Designing a minibinder for a glycerophosphoryl diester phosphodiesterase

How can a small helical protein grip a site built largely from loops, where charged, polar and aromatic groups lie side by side? Each polar group it buries must give up water and needs a partner in return. The target here is a glycerophosphoryl diester phosphodiesterase from Bacillota, and the binder has 67 residues. All structures and binding outcomes below are computed, not measured.

Target sequence: MNNPCAAHRGWSNKAPENTLAAFQKAIEQPHIDMIELDVQLSRDGVPVVIHDFTLERTTNGTGYVGDYTLKELKQLDAGSWYSEAFAGETIPTFEEVLQLVKGKKKLNIELKCAGDWYPGIEKKVIELIRQYGMESSVVITSFHHANIREVSRLAPDLKKGLLIDGMPLLLDEQLEVTGATVLSMYYPFLTETFVRSYRDRGIEFIAWTIDQPEEMKRVAALDEGIVICTNEPERYLELRVYTEKT

Starting binder: RPFPGKDPEDLQAYYRLIREYRASGADTPAEKEAEFQRFAARVADPGLVARLQEAFDIYLYERDVGP

This is the structural model for those sequences.
Amino acid sequence: MNNPCAAHRGWSNKAPENTLAAFQKAIEQPHIDMIELDVQLSRDGVPVVIHDFTLERTTNGTGYVGDYTLKELKQLDAGSWYSEAFAGETIPTFEEVLQLVKGKKKLNIELKCAGDWYPGIEKKVIELIRQYGMESSVVITSFHHANIREVSRLAPDLKKGLLIDGMPLLLDEQLEVTGATVLSMYYPFLTETFVRSYRDRGIEFIAWTIDQPEEMKRVAALDEGIVICTNEPERYLELRVYTEKT
Amino acid sequence: RPFPGKDPEDLQAYYRLIREYRASGADTPAEKEAEFQRFAARVADPGLVARLQEAFDIYLYERDVGP
């Protein structure tokens, strides 16, 4: 079992999700191949790393991320919800993550957008990727597929993917229109036939979010190239060792 | 503008809930619900229990379902 492993929001079972601490934990594990993270904009247009549109689940703040300046967001505690050991962790900027990760791990960068939110996020993220020379080490993904079409318009050279929670009709047309070469899908929708068909045409797959060992085994068996995205990389890595012994 | 913060007692209860849940190793939906009920049994204020249940449901959803 040699499928690549992606750490969902960093090694989020060892440190608070989407923090520099969680990314550092993932960097320190050589068998984690990729780090997944979520990007939004502050009110003053700075790319910041946080999953929810609101602040309450992972910080001591309330309200919408996009309603606060970077300076205001940086005053929040993003680690205490996880444990006292991480009290004082902050919401990172995307630039801080690039500084930490450059040359060490690949990134799956989710543009966390809905509706008409965060205009211009594509250009800001692309410019930072180029500033840090990480063009060959990233994939840009989004549920808001218009983001991906815009990435293709601005940066046809960057790898990009469609996030999908379902099995859509007209998928070939969607891939063509957006320029996506990656399908990042909720894992129960994956079958061997579906995955093989698109893999044979050069499409890469990311399956998320798989924390149960039995489901890790099942999805890994569909195709060796599927990236296993998990909150619990330690379970996948241990599963590989156990399976080899048996 | 000043930061709107959570109610301090609600915030500390939420931190305790999530930290205890994470330490428990609860894995299946039934185990996760049992872990919440065990915590909630130690909370005297039914209004706080209701707010914590809502926060816990959101926490599990955004951890387990979102990419």

Each round alters the current lead, the best design so far, beginning with the starting binder. Residues belong to the binder unless introduced as the target's.

1. Problem: G66, in the tail loop, hydrogen-bonds through its backbone to target H8, R9 and T209. Imagine a binder differing only by G66→Q. How does its affinity compare? Solution: Predicted affinity is higher, and this becomes the current lead. Q66 keeps those bonds and rests against target H51, while R63 gains packing with target N231. The added side chain probably fills space that glycine leaves empty.

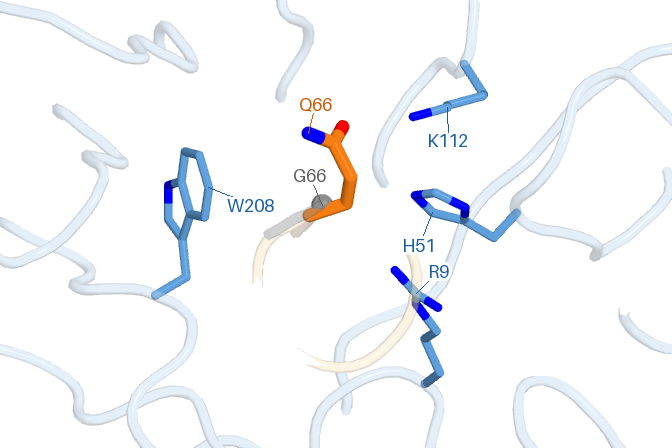
G66→Q, with the old residue gray, the new one orange, and target R9, H51, K112 and W208 blue. Each close-up shows one of several predicted models, with close polar atoms joined by dashes; a bond that most other predictions lack is treated as absent in the text.

2. Problem: Y15, in helix 1, lies against target S80 and W81. Would one anticipate weaker binding from Y15→F? Solution: Yes, weaker binding is predicted, so Y15 stays. Phenylalanine keeps both contacts and adds target N60. The hydroxyl seems to matter, though the contacts do not show why.

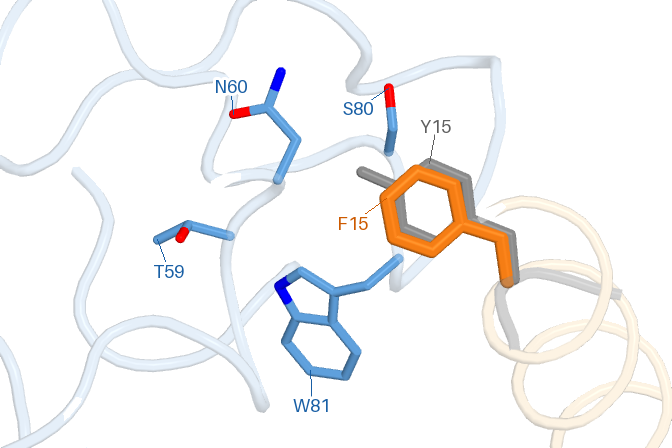
Y15→F beside target T59, N60, S80 and W81.

3. Problem: V65, in helix 3, grazes target Y186, W208 and T209. Could V65→I tighten the hold? Solution: No, the modelled hold stays similar, and V65 remains. Isoleucine brushes the same residues, so its extra carbon apparently buries little. Elsewhere, R22 loses a hydrogen bond to target N13.

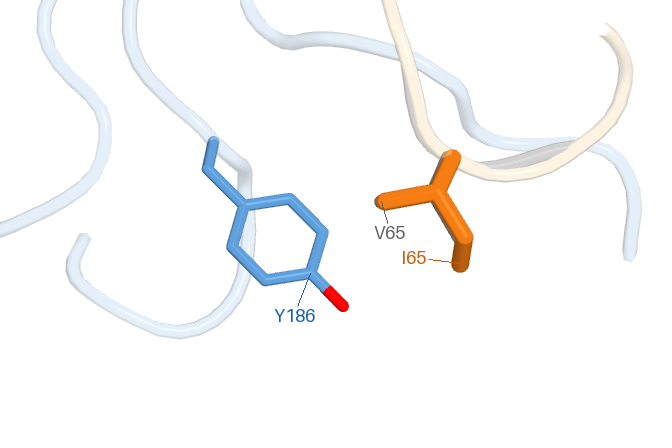
V65→I beside target Y186.

4. Problem: Loop residue K6 touches target E56 and T62, bonding to the former's backbone. R63, in helix 3, hydrogen-bonds to target N13 and N231, packs against the latter and forms a salt bridge with target E232. Do K6→R and R63→I together make a poorer binder? Solution: Yes, a poorer one is predicted, and neither is kept. R6 adds contacts with target T59, N60 and G61, but I63 retains only its backbone bond to target N231. R22 and Q66 each lose a bond too. Losing R63's polar contacts may outweigh the gains, though the changes are not tested separately.

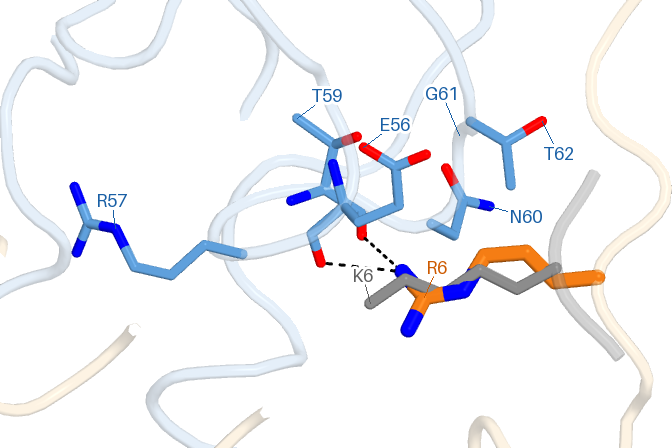
K6→R among target E56, T59, N60, G61 and T62.

5. Problem: L11, in helix 1, leans on target N60. How does affinity compare after L11→R? Solution: Computed affinity is higher, and R11 joins the current lead. Arginine touches the same residue, so no new contact explains the gain. It may simply suit these polar surroundings better than leucine.

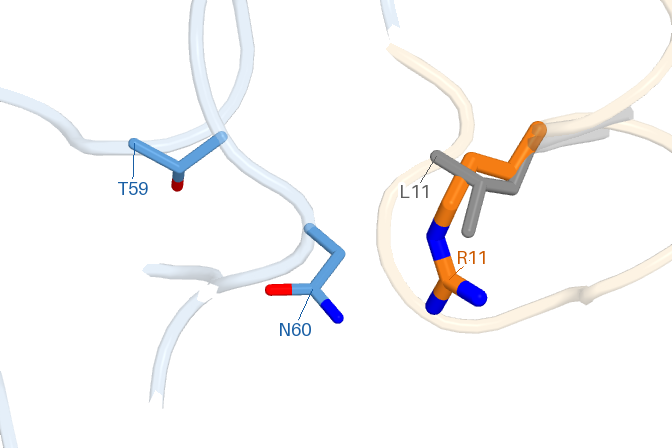
L11→R beside target T59 and N60.

6. Problem: R22, in helix 1, packs against and hydrogen-bonds to target Y82. Q66 meets target H51 and bonds to target H8, R9 and T209. Should R22→W with Q66→H bind less well? Solution: Yes, far weaker binding is predicted, and both are dropped. W22 lies against target N13 and Y82 without the hydrogen bond. H66 bonds to target H51 and K112 and touches target F143, but loses its bond to target T209. R63 also loses its bond to target N13. The rings may disrupt a polar network, and either could be responsible.

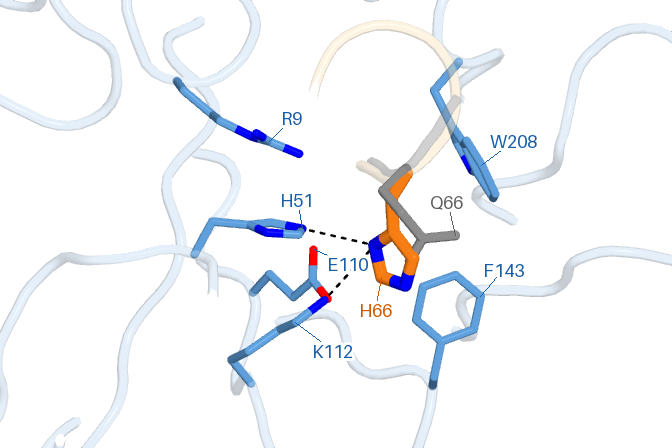
Q66→H among target R9, H51, E110, K112, F143 and W208.

7. Problem: Q66 still holds its neutral side chain against target H51. Could Q66→E give a tighter hold? Solution: No, the predicted hold is looser, so Q66 stays. Glutamate keeps the contacts and even adds a salt bridge to target K112. Burying a negative charge in a site that includes target E36, D38 and E110 may cost more than the bridge repays.

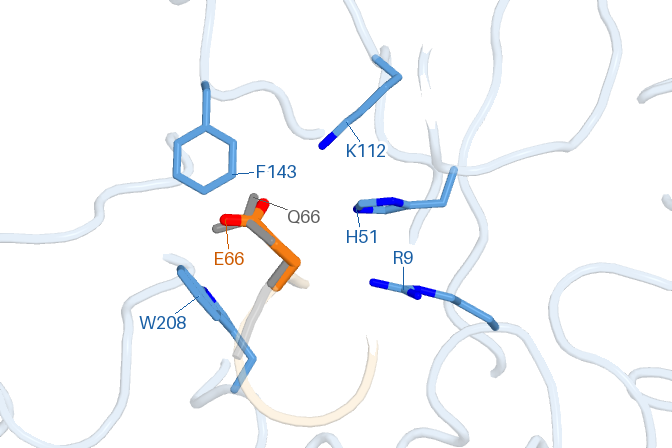
Q66→E among target R9, H51, K112, F143 and W208.

8. Problem: R19, in helix 1, bonds to the backbone of target S80, touches target S83 and pairs with target E84's charge. Is the R19→S variant a poorer binder? Solution: Yes, it is predicted to be far poorer, and R19 is retained. Serine only skims target Y82, while F3 and Y14 lose packing. It is probably too short for arginine's partners, and it has no charge to offer.

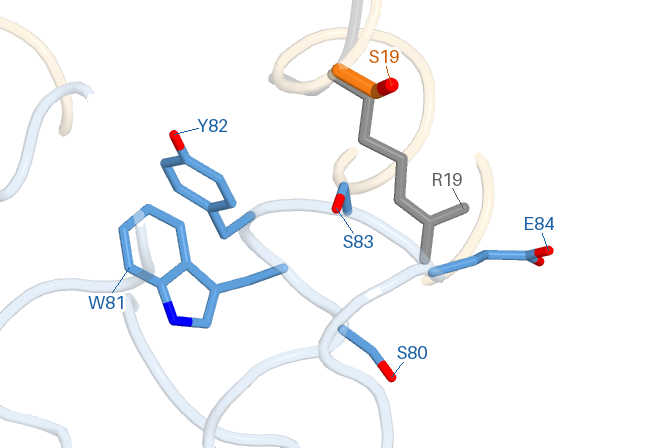
R19→S beside target S80, W81, Y82, S83 and E84.

9. Problem: F3, in the opening loop, rests on target E56 and R57. Imagine F3→R alone: what happens to affinity? Solution: Predicted affinity is lower, so F3 stays. R3 trades that packing for a backbone hydrogen bond to target Y68, suggesting that the loop shifts to a less favorable position.

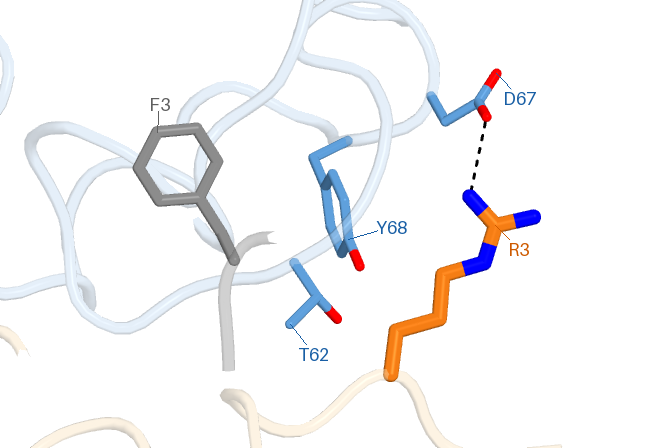
F3→R near target T62, D67 and Y68, with the old binder laid onto the new pose.

10. Problem: In helix 3, I58 has no lasting target contact, while R63 engages target N13, N231 and E232. Would one anticipate weaker binding from I58→V with R63→M? Solution: Yes, computed binding is weaker, and neither carries forward. V58 grazes target R57, and F3 loses its packing. M63 touches target S12 and N231 and keeps its backbone bond, but lacks arginine's salt bridge and side-chain hydrogen bond. As in round 4, this suggests a role for R63 without isolating it.

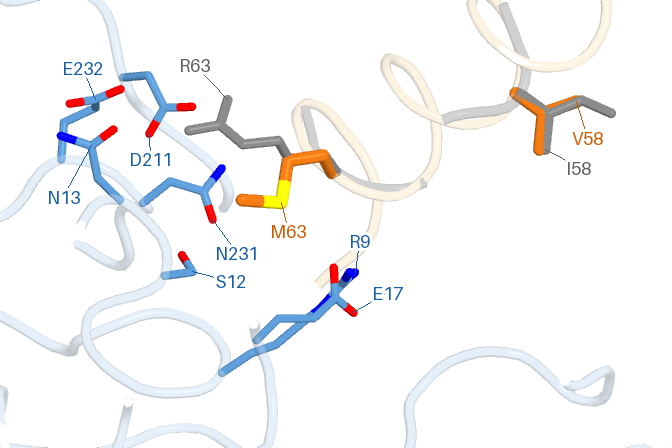
R63→M and I58→V, with target S12, N13, N231 and E232.

11. Problem: R1, at the chain's tip, makes no persistent target contact in the current lead. Could R1→A tighten the hold? Solution: No, the predicted hold is similar, and R1 remains. Alanine finds no partner either. P2 gains contact with target E56 as F3 loses its packing, so that loss alone may not explain round 9.

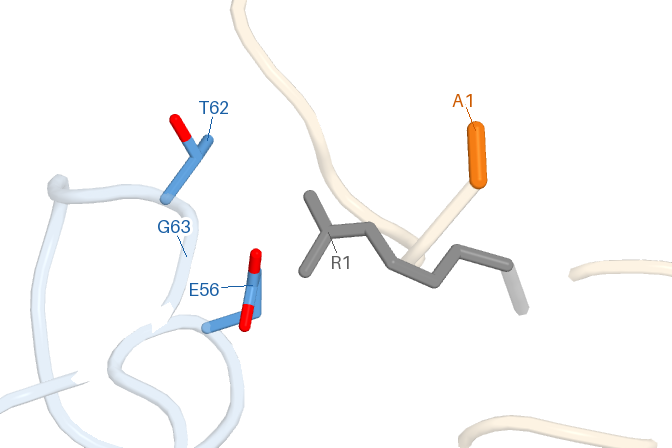
R1→A with target E56, T62 and G63.

12. Problem: D64, in helix 3, sits near the like charge of target D211. Does D64→M make a poorer binder? Solution: Yes, the modelled binder is poorer, so D64 stays. Methionine removes the charge and lightly touches target T209 and D211, while P4 replaces F3 against target E56. These contacts leave the decline unexplained.

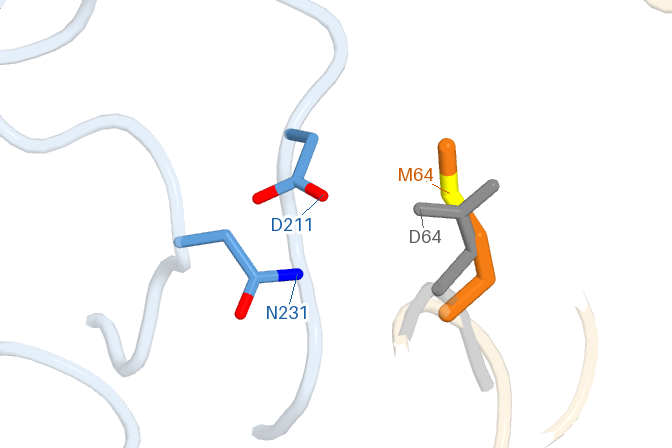
D64→M beside target D211 and N231.

13. Problem: Y14, in helix 1, lies against target R57 and hydrogen-bonds to its backbone. How does affinity compare with Y14→F? Solution: Predicted affinity is lower, and Y14 is kept. Phenylalanine cannot make the bond and scarcely reaches target R57, suggesting that the hydroxyl anchors the ring.

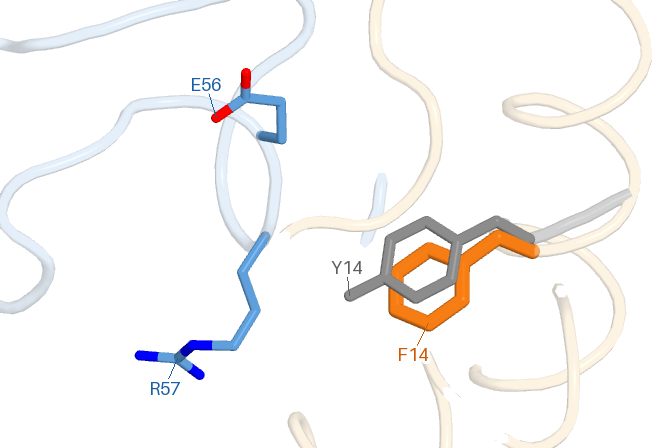
Y14→F beside target E56 and R57.

14. Problem: Loop residue G5 brushes target E56 and T62, and E35, in helix 2, has no regular target partner. Would one expect G5→M with E35→F to bind less well? Solution: No, better binding is predicted, and both enter the current lead. M5 only grazes target E56 and F35 makes no lasting contact, but K6 gains a salt bridge to target E56. The benefit may be indirect, and neither change can claim it alone.

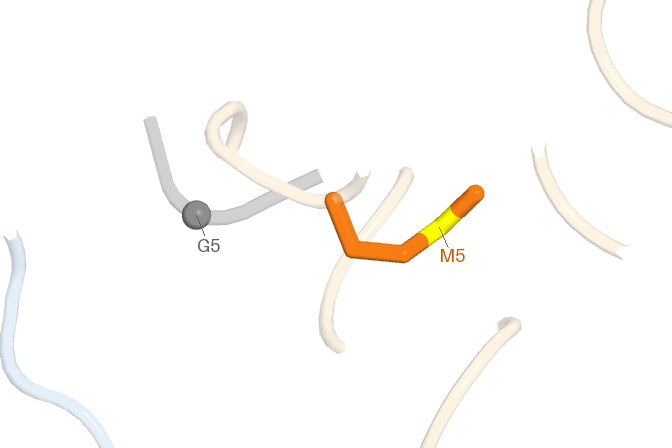
G5→M, with the old binder laid onto the new pose and no target residue close enough to draw.

15. Problem: Y15 still sets its ring against target S80 and W81. Could Y15→S give a tighter hold? Solution: No, a far looser hold is predicted, so Y15 stays. Serine bonds to target S80's backbone and touches target W81. However, Y14 leaves target R57 for target W81, and K6 loses its salt bridge. Together with round 2, this suggests that both tyrosine's bulk and its hydroxyl matter.

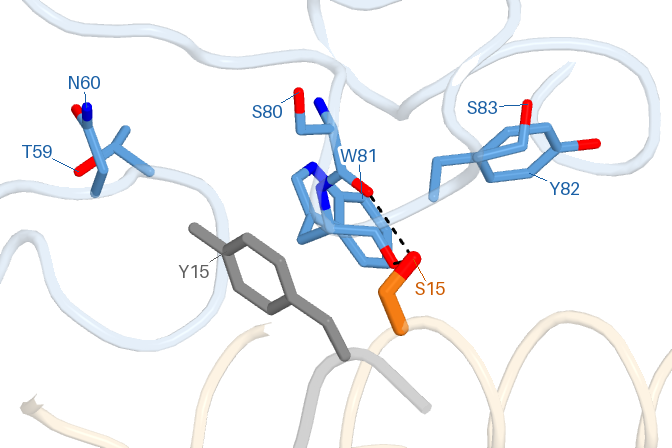
Y15→S among target N60, S80, W81 and Y82.

The best design overall comes from round 14 and carries G5→M, L11→R, E35→F and G66→Q. It is predicted to bind far better than the start, with a confidently modelled interface.

Final binder: RPFPMKDPEDRQAYYRLIREYRASGADTPAEKEAFFQRFAARVADPGLVARLQEAFDIYLYERDVQP

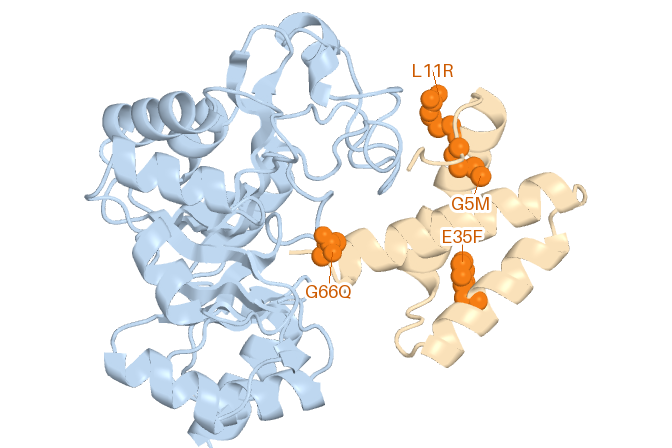
The final complex, with the target pale blue, the binder pale orange and side chains that differ from the start as orange spheres.

What does this target want from a binder? Along helix 1, the predictions favor tyrosines at 14 and 15, against target R57 and target S80 and W81 respectively. They favor arginine at 19, reaching target E84, and at 11, where it meets target N60 and, in the final design, bonds to target T62.

Near the tail, they favor neutral glutamine at 66 against target H51, with backbone hydrogen bonds anchoring positions 66 and 67. Arginines at 22 and 63, and M5 with F35, are supported only by paired changes. I18 and Y59 on target W81, D27 opposite target R235, and P67 against target F143, L163 and W208 also form the modelled interface, though no round tests them.

The predictions argue against serine at 15 or 19, removing the hydroxyl at 14 or 15, arginine at 3, methionine at 64 and glutamate at 66. Extra packing or a new salt bridge does not by itself ensure better predicted binding, so preserve the aromatic and polar contacts already in place.